Researcher: The binder, an antibody Fv, covers a patch of strands and a connecting loop on the carbon storage regulator from Planctomycetaceae. Numbering runs sequentially along each chain.

The target is: MGWIRKESALLVLSRKTGESLLINDFQVTVGWIRFNKVQLVVSGVGDMLPVKQMLYMNEKIKVTTEIEIVVVNIRDEKVRVGITAPPGTAIQRL

The starting design is: VH: QVQLQESGPGLVEPSGTLSLTCAVSGGSISSLQSWTWVRQTPGTGLEWIGEIDSLGITDYNPSLKSRVTISVDKSKNQFSLKLSSVIAADTAAYYCARTGDDGPAIAYWGQGTLVTVSS VL: DIQMTQSPSSLSASVGDRVSITCRASQNIYIDVNWYQQKPGKAPKLLINAASKLQSGVPSRVSGSGSGTDFTLTISSLQSEDFATYYCQQDFSNPYTFGQGTKVEIK

Computed backbone of the complex, before any changes:
Amino acid sequence: MGWIRKESALLVLSRKTGESLLINDFQVTVGWIRFNKVQLVVSGVGDMLPVKQMLYMNEKIKVTTEIEIVVVNIRDEKVRVGITAPPGTAIQRL
Amino acid sequence: QVQLQESGPGLVEPSGTLSLTCAVSGGSISSLQSWTWVRQTPGTGLEWIGEIDSLGITDYNPSLKSRVTISVDKSKNQFSLKLSSVIAADTAAYYCARTGDDGPAIAYWGQGTLVTVSS
Amino acid sequence: DIQMTQSPSSLSASVGDRVSITCRASQNIYIDVNWYQQKPGKAPKLLINAASKLQSGVPSRVSGSGSGTDFTLTISSLQSEDFATYYCQQDFSNPYTFGQGTKVEIK
Repeated sequence: MGWIRKESALLVLSRKTGESLLINDFQVTVGWIRFNKVQLVVSGVGDMLPVKQMLYMNEKIKVTTEIEIVVVNIRDEKVRVGITAPPGTAIQRL
Repeated sequence: QVQLQESGPGLVEPSGTLSLTCAVSGGSISSLQSWTWVRQTPGTGLEWIGEIDSLGITDYNPSLKSRVTISVDKSKNQFSLKLSSVIAADTAAYYCARTGDDGPAIAYWGQGTLVTVSS
Repeated sequence: DIQMTQSPSSLSASVGDRVSITCRASQNIYIDVNWYQQKPGKAPKLLINAASKLQSGVPSRVSGSGSGTDFTLTISSLQSEDFATYYCQQDFSNPYTFGQGTKVEIK
């Protein structure tokens, strides 16, 4: 379900295990969550294989040169991610 | 499905460099979980050496960090271990491995290879 | 480093017995414990991750429990193929340390 479009450079969203965000044409999925770390899975467009990255709290992954995700915190089996992106970037919860 | 096979010299002289390669088949090294080295001795048991992820980011056991390098060769679908300045205590069975889909636990293991440090 | 202390170091049991192996962490590691089985001459085999999550292909007589610092691996009805050494491992923080092992001997 697409619903949210943000124009600001920073956005904080919560996701549970298996839930995804769509950032433009990139899908970011939470693979698994532990107390102090999370796995994020980034899927690109086309035939690109997914990239899986283990991130501790406050660690970052770049989706593109201009789009970055930081693990803000982890609570109640949810991860809060901060998204830094240019204005006009489409972001939706899936 | 994913299969891992260690290779490298079984005998290394003291102060030399232990060098092992892990060939990965049944899966791609480029976008999968972390690729891990573990060693085992009767005296010290199992010891996690370190790992490398799909972005090339390494994480090493602090006790070995000054002597260890883990690398990926994507073109050969292989990853490697180098341990420099070896001593007798580095004699062990060395396993290459991969984490599972559900956390950092080590789900896929090679058969292991014995490396002896001896003059 | 987080120390993982297993007990007992060895045990002998008969087919059909309930066997329990404990692992104590030197600090709170929540549920970040894995259990492995290793038979002579073979690599370890992952049985359980996240304290209680059974791996595919592992028989249901094997279970794990615990949180915080105290963890237990239980085999509810021991079979002859369960003769092996069992290791716990924490994956909460680097280095991901293993327990020293528990050897299970079958009469």

What holds them together?

Modeller: VL Asp32 and Asp91 form salt bridges with target Arg34, and Asp32 also with Lys37. VL Tyr30 and Phe92 lie against the loop at target Phe35, while VH reaches target Trp32, Leu49, Lys52 and Gln53. All structures and outcomes here are computed predictions, plausible but unconfirmed by measurement.

Researcher: VH Asp101 grazes target Trp32, Gln39 and Lys52, and VL Tyr30 rests on Phe35. What does VH Asp101Ser + VL Tyr30Phe do?

Modeller: It is predicted to impair binding, and no reliable pose emerges. Losing a negative charge near target Lys52 could matter, as could losing the tyrosine hydroxyl.

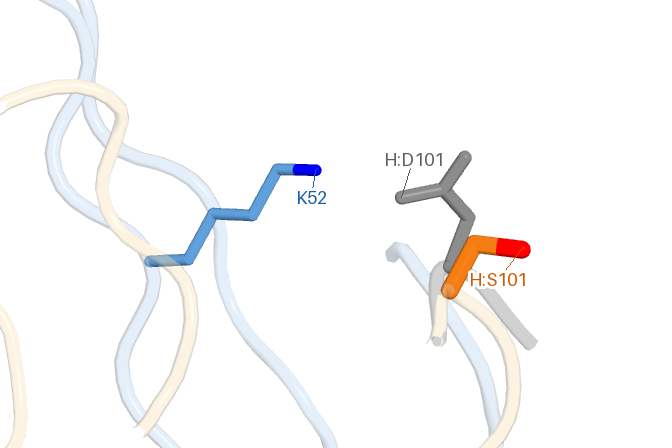
VH Asp101Ser beside target Lys52, with the old side chain gray, the new one orange and the target blue. In every panel, a dashed line is a polar contact in that particular model; the description keeps to bonds found in a majority of the models.

Researcher: And VH Ser28Tyr + Gly103Ile? Ser28 brushes target Leu49, while Gly103 lightly touches Trp32 and Arg34.

Modeller: That mutant ranks far worse, with no dependable placement. Both mutations add bulk close to the target, so crowding at either is possible.

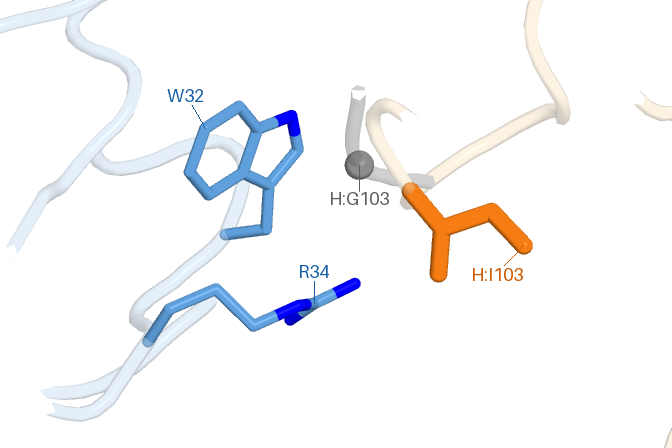
VH Gly103Ile with target Trp32 and Arg34.

Researcher: What about VH Asp59Lys, where the aspartate has no stable target contact?

Modeller: It is predicted to improve binding and becomes the current lead. The lysine just reaches target Met54 and Tyr56, and VH Pro104 now presses on Lys37. Reversing the charge may suit the nearby acidic target Glu59, although no salt bridge appears in this pose.

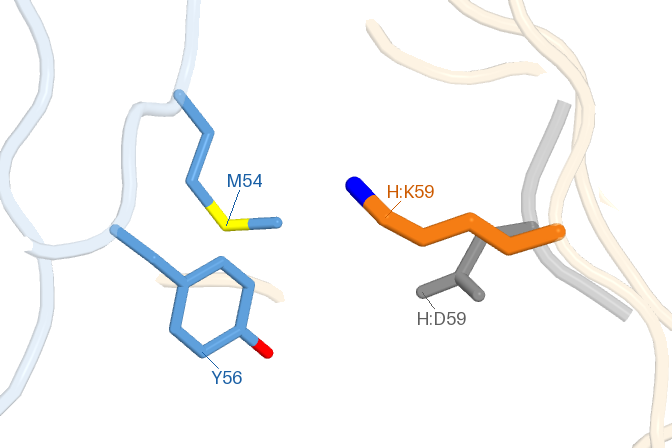
VH Asp59Lys with target Met54 and Tyr56.

Researcher: Take VH Gly103Ile + VL Asp32Glu. The glycine skims target Trp32 and Arg34, and the aspartate pairs with Arg34 and Lys37.

Modeller: The pair is predicted to be very damaging, and the pose is uncertain. Glutamate keeps the charge, but its extra length may spoil the salt bridges. Ile103 also features in an earlier setback, so it could be responsible instead.

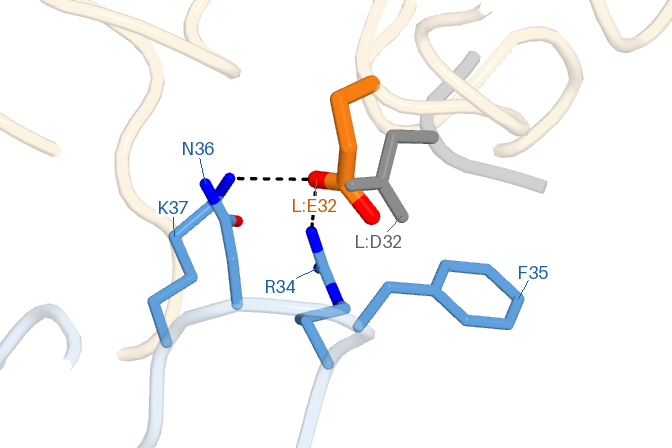
VL Asp32Glu with target Arg34, Phe35, Asn36 and Lys37.

Researcher: How does VH Asp102Gly + Ala107Glu fare? Asp102 is in slight contact with target Trp32 and Arg34, and Ala107 has no steady partner.

Modeller: It ranks worse. Gly102 keeps those faint contacts and Glu107 finds none. Backbone hydrogen bonds to target Gln39 and Tyr56 appear elsewhere, but VL Asp32 stops packing against Arg34 and VL Phe92 loses its backbone bond to Lys37. That loosening may outweigh the gains.

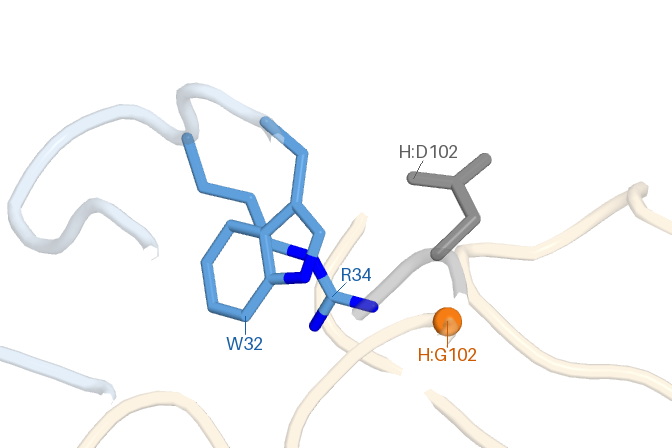
VH Asp102Gly with target Trp32 and Arg34.

Researcher: Consider VH Asp102Val + VL Asp32Tyr, replacing one aspartate that grazes target Trp32 and Arg34 and another that bridges Arg34 and Lys37.

Modeller: This is predicted to impair binding severely, leaving no trustworthy pose. Two acids vanish beside a basic patch, and tyrosine cannot form salt bridges, which is the likeliest explanation.

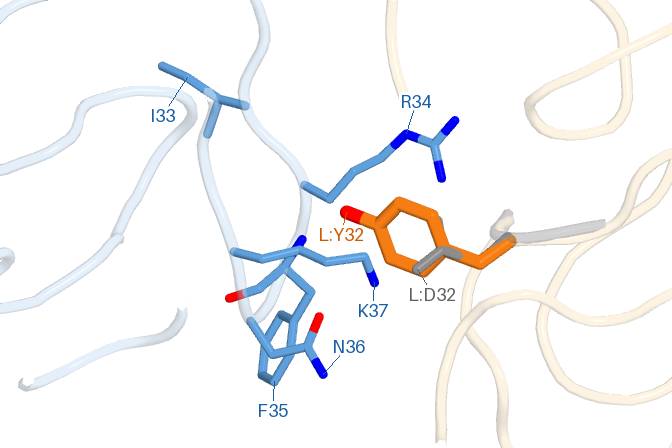
VL Asp32Tyr, laid onto the earlier design's pose, with target Ile33, Arg34, Phe35, Asn36 and Lys37.

Researcher: What of VL Tyr30Trp alone, changing the ring that lies on target Phe35?

Modeller: It is predicted to be tolerated, ranking about level with the current lead, which stays. Tryptophan also rests on Phe35, so either ring seems to serve. VH Lys59 settles against target Met54, while VH Asp53 loses its hydrogen bond to Gln53.

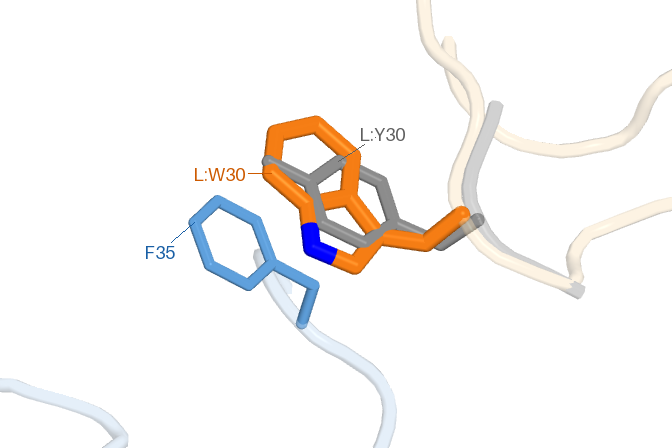
VL Tyr30Trp with target Phe35.

Researcher: And VH Ser31Pro + Asp102Gly? The serine brushes target Leu49 and Pro50, the aspartate Trp32 and Arg34.

Modeller: The ranking is essentially unchanged, so neither is kept. Pro31 has no lasting contact, while the Gly102 backbone hydrogen-bonds to target Arg34 and the VH Asp101 backbone to Trp32. The acid at VH 102 looks dispensable, though the new bonds bring no net gain.

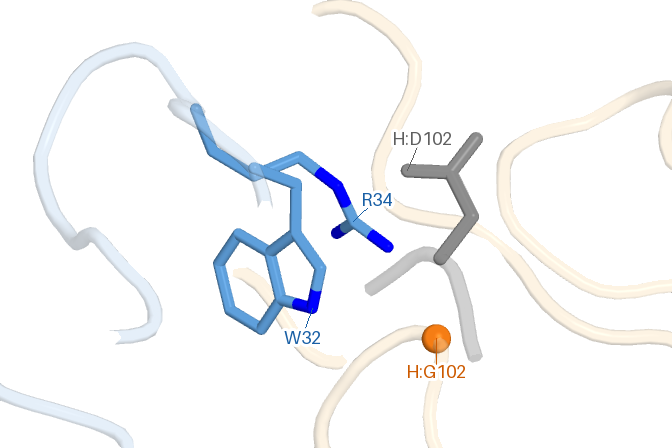
VH Asp102Gly with target Trp32 and Arg34.

Researcher: Now VL Tyr30Lys + Phe92Ser. Both rings contact target Phe35, and Phe92 also lies against Asn36, with backbone bonds to Asn36 and Lys37.

Modeller: That is predicted to be highly damaging, and the binder cannot be placed reliably. Removing both rings probably strips the loop of its hydrophobic cover, and lysine adds positive charge near an already basic patch.

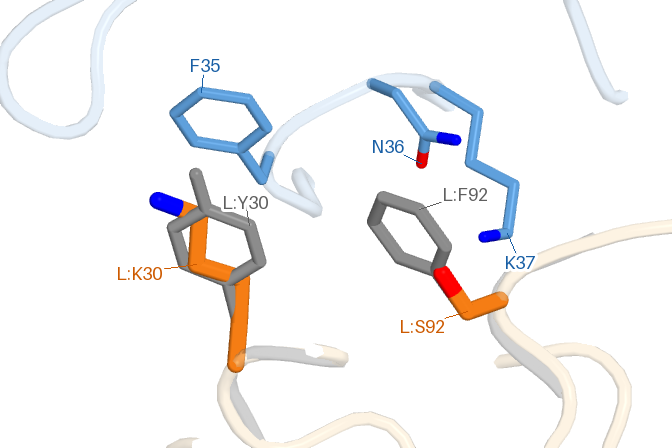
VL Phe92Ser + Tyr30Lys, laid onto the earlier design's pose, with target Phe35, Asn36 and Lys37.

Researcher: What happens with VH Gly103Leu + VL Tyr30Phe? Again the glycine skims target Trp32 and Arg34, and the tyrosine meets Phe35.

Modeller: It ranks far worse, without a credible pose. Leucine may not fit the loop as it stands, but Phe30 has now appeared in two poorer mutants, so the cause is unresolved.

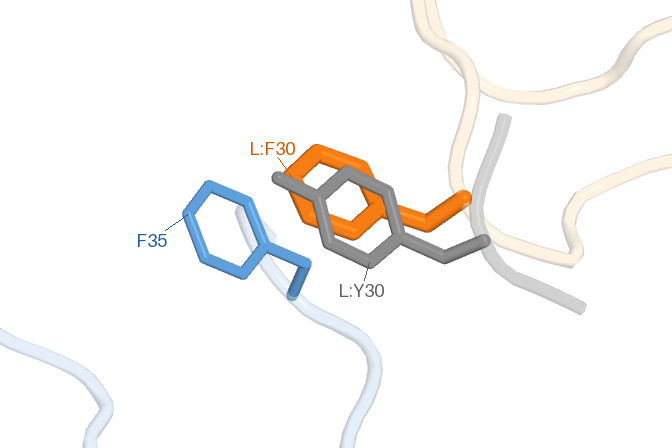
VL Tyr30Phe with target Phe35.

Researcher: And VH Thr99Arg + VL Tyr30Trp? The threonine makes no regular contact, and the tyrosine sits on target Phe35.

Modeller: Together they are predicted to be advantageous, and both enter the current lead. Trp30 stays on Phe35, while Arg99 lies against target Met54, joined by VH Pro104, which leaves Lys37. Since Trp30 alone is neutral, arginine probably drives the gain, its long side chain reaching a nonpolar surface that threonine cannot.

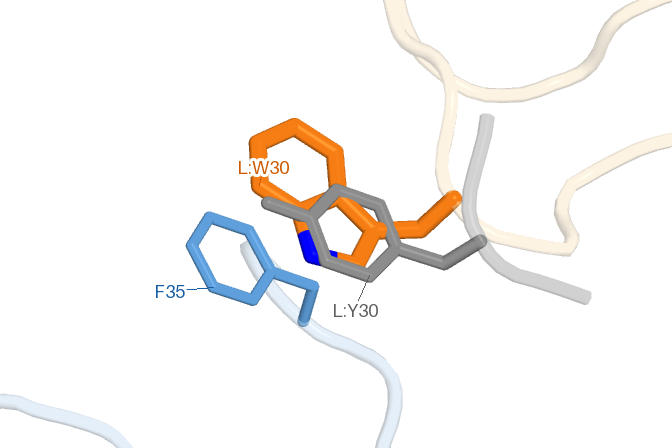
VL Tyr30Trp with target Phe35.

Researcher: What about VH Asp102Gly + Gly103Leu? Both old residues lightly touch target Trp32, and Gly103 also Arg34.

Modeller: This is predicted to improve binding greatly and becomes the current lead. The pose shifts, and the Gly102 backbone hydrogen-bonds to target Gln39 and the Lys52 backbone, while Leu103 only grazes Met54. VH Leu55 now packs against Lys60 and Lys62, and VH Pro104 regains Lys37. VH Asp53 loses Gln53, and VH Asp101 its salt bridge to Lys52.

Neither mutation brings a gain in its earlier pairings. Moving the glycine one position may let the loop bend to accommodate leucine and offer its backbone to the target's strand, though Arg99 and Trp30 could also contribute.

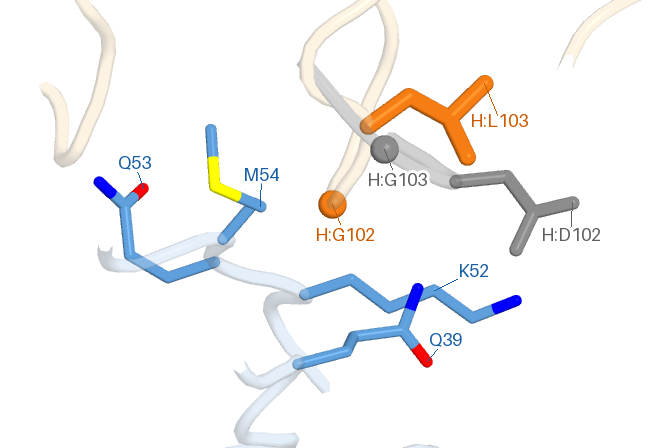
VH Asp102Gly + Gly103Leu, with the old binder laid onto the new pose, beside target Gln39, Lys52, Gln53 and Met54.

Researcher: Take VH Leu55Phe + Pro104Ala. The leucine lies against target Lys60 and Lys62, the proline against Trp32, Lys37 and Met54.

Modeller: The mutant ranks worse. Phe55 contacts target Lys62, Thr64 and Thr65, while Ala104 keeps only Met54. VH Arg99 trades packing on Met54 for a hydrogen bond to its backbone, and VL Asp91 loses its salt bridge to Arg34. Alanine may leave the centre underfilled, but Phe55 could share the blame.

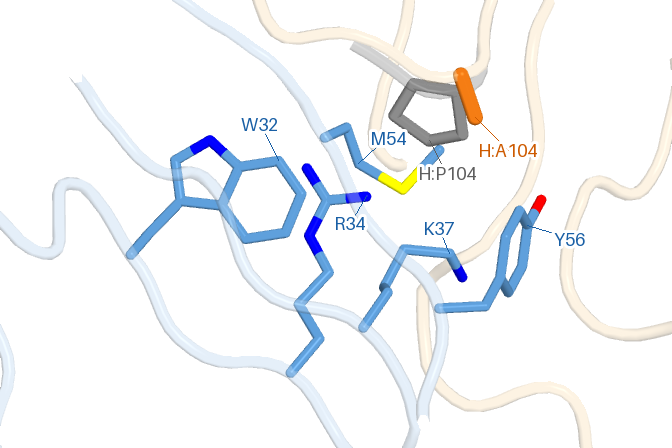
VH Pro104Ala with target Trp32, Arg34, Lys37, Met54 and Tyr56.

Researcher: How about VH Gly102Glu + VL Tyr96Val? The glycine backbone bonds to target Gln39 and Lys52, and the tyrosine rests on Tyr56.

Modeller: It is predicted to impair binding sharply. The pose moves, Glu102 forms a salt bridge with target Lys52 in place of the backbone bonds, and Val96 scarcely reaches Tyr56. VH Leu55 leaves Lys60 and Lys62, and VH Leu32 leaves Val51. The new charge pair apparently cannot offset the lost close fit.

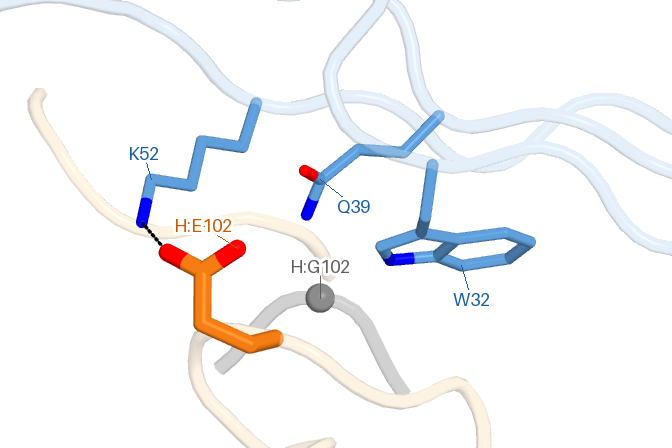
VH Gly102Glu, with the old binder laid onto the new pose, beside target Trp32, Gln39 and Lys52.

Researcher: And VH Leu32Ile + VL Ile31Val? The leucine contacts target Val51, and the isoleucine brushes Arg34.

Modeller: Both together are predicted to be tolerated, with no real change, so the current lead stands. Ile32 keeps Val51 and adds Gln53, and Val31 still brushes Arg34. These similar hydrophobic side chains seem to do much the same job.

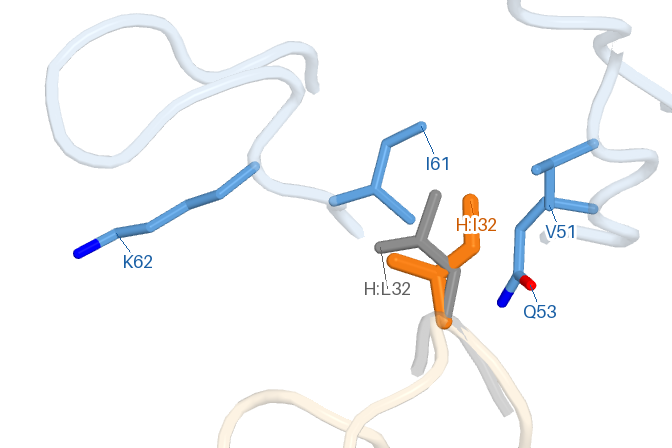
VH Leu32Ile with target Val51, Gln53, Ile61 and Lys62.

Researcher: Which design ranks best overall?

Modeller: The one with VH Asp59Lys + Thr99Arg + Asp102Gly + Gly103Leu and VL Tyr30Trp. It ranks far better than the start, and its interface is confidently predicted.

Its sequence is: VH: QVQLQESGPGLVEPSGTLSLTCAVSGGSISSLQSWTWVRQTPGTGLEWIGEIDSLGITKYNPSLKSRVTISVDKSKNQFSLKLSSVIAADTAAYYCARRGDGLPAIAYWGQGTLVTVSS VL: DIQMTQSPSSLSASVGDRVSITCRASQNIWIDVNWYQQKPGKAPKLLINAASKLQSGVPSRVSGSGSGTDFTLTISSLQSEDFATYYCQQDFSNPYTFGQGTKVEIK

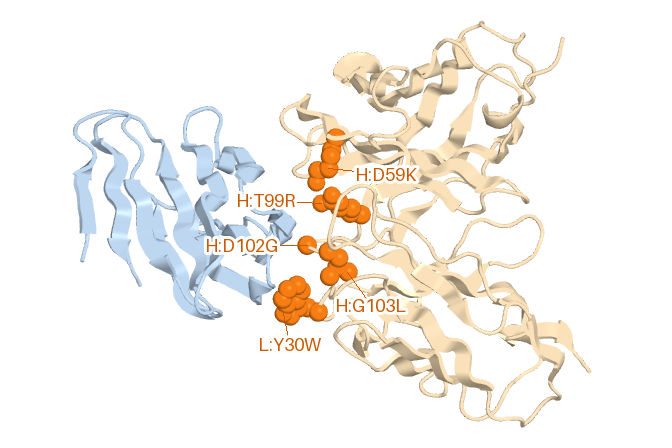
The whole final complex, with the target pale blue, the binder pale orange and side chains that differ from the start as orange spheres.

Researcher: So what does this target want from a binder?

Modeller: The predictions favor aspartates at VL 32 and 91 facing target Arg34 and Lys37, and aromatic rings at VL 30 and 92 over the Phe35 loop and at VL 96 against Tyr56. In VH, they favor Lys59, which ends up paired with target Glu59, Arg99 on Met54, and Pro104 among Trp32, Lys37 and Met54. Gly102, alongside Leu103, offers its backbone to target Gln39 and Lys52, while VH Leu32 and Leu55 supply aliphatic packing on Val51, Lys60 and Lys62.

They disfavor replacing VL Asp32, shrinking the aromatic rings or VH Pro104, and adding bulk at VH 103 without glycine before it, although all these warnings rest on paired mutations. VH Glu51 also remains close to target Glu59, a pairing of like charges that the mutants leave untested.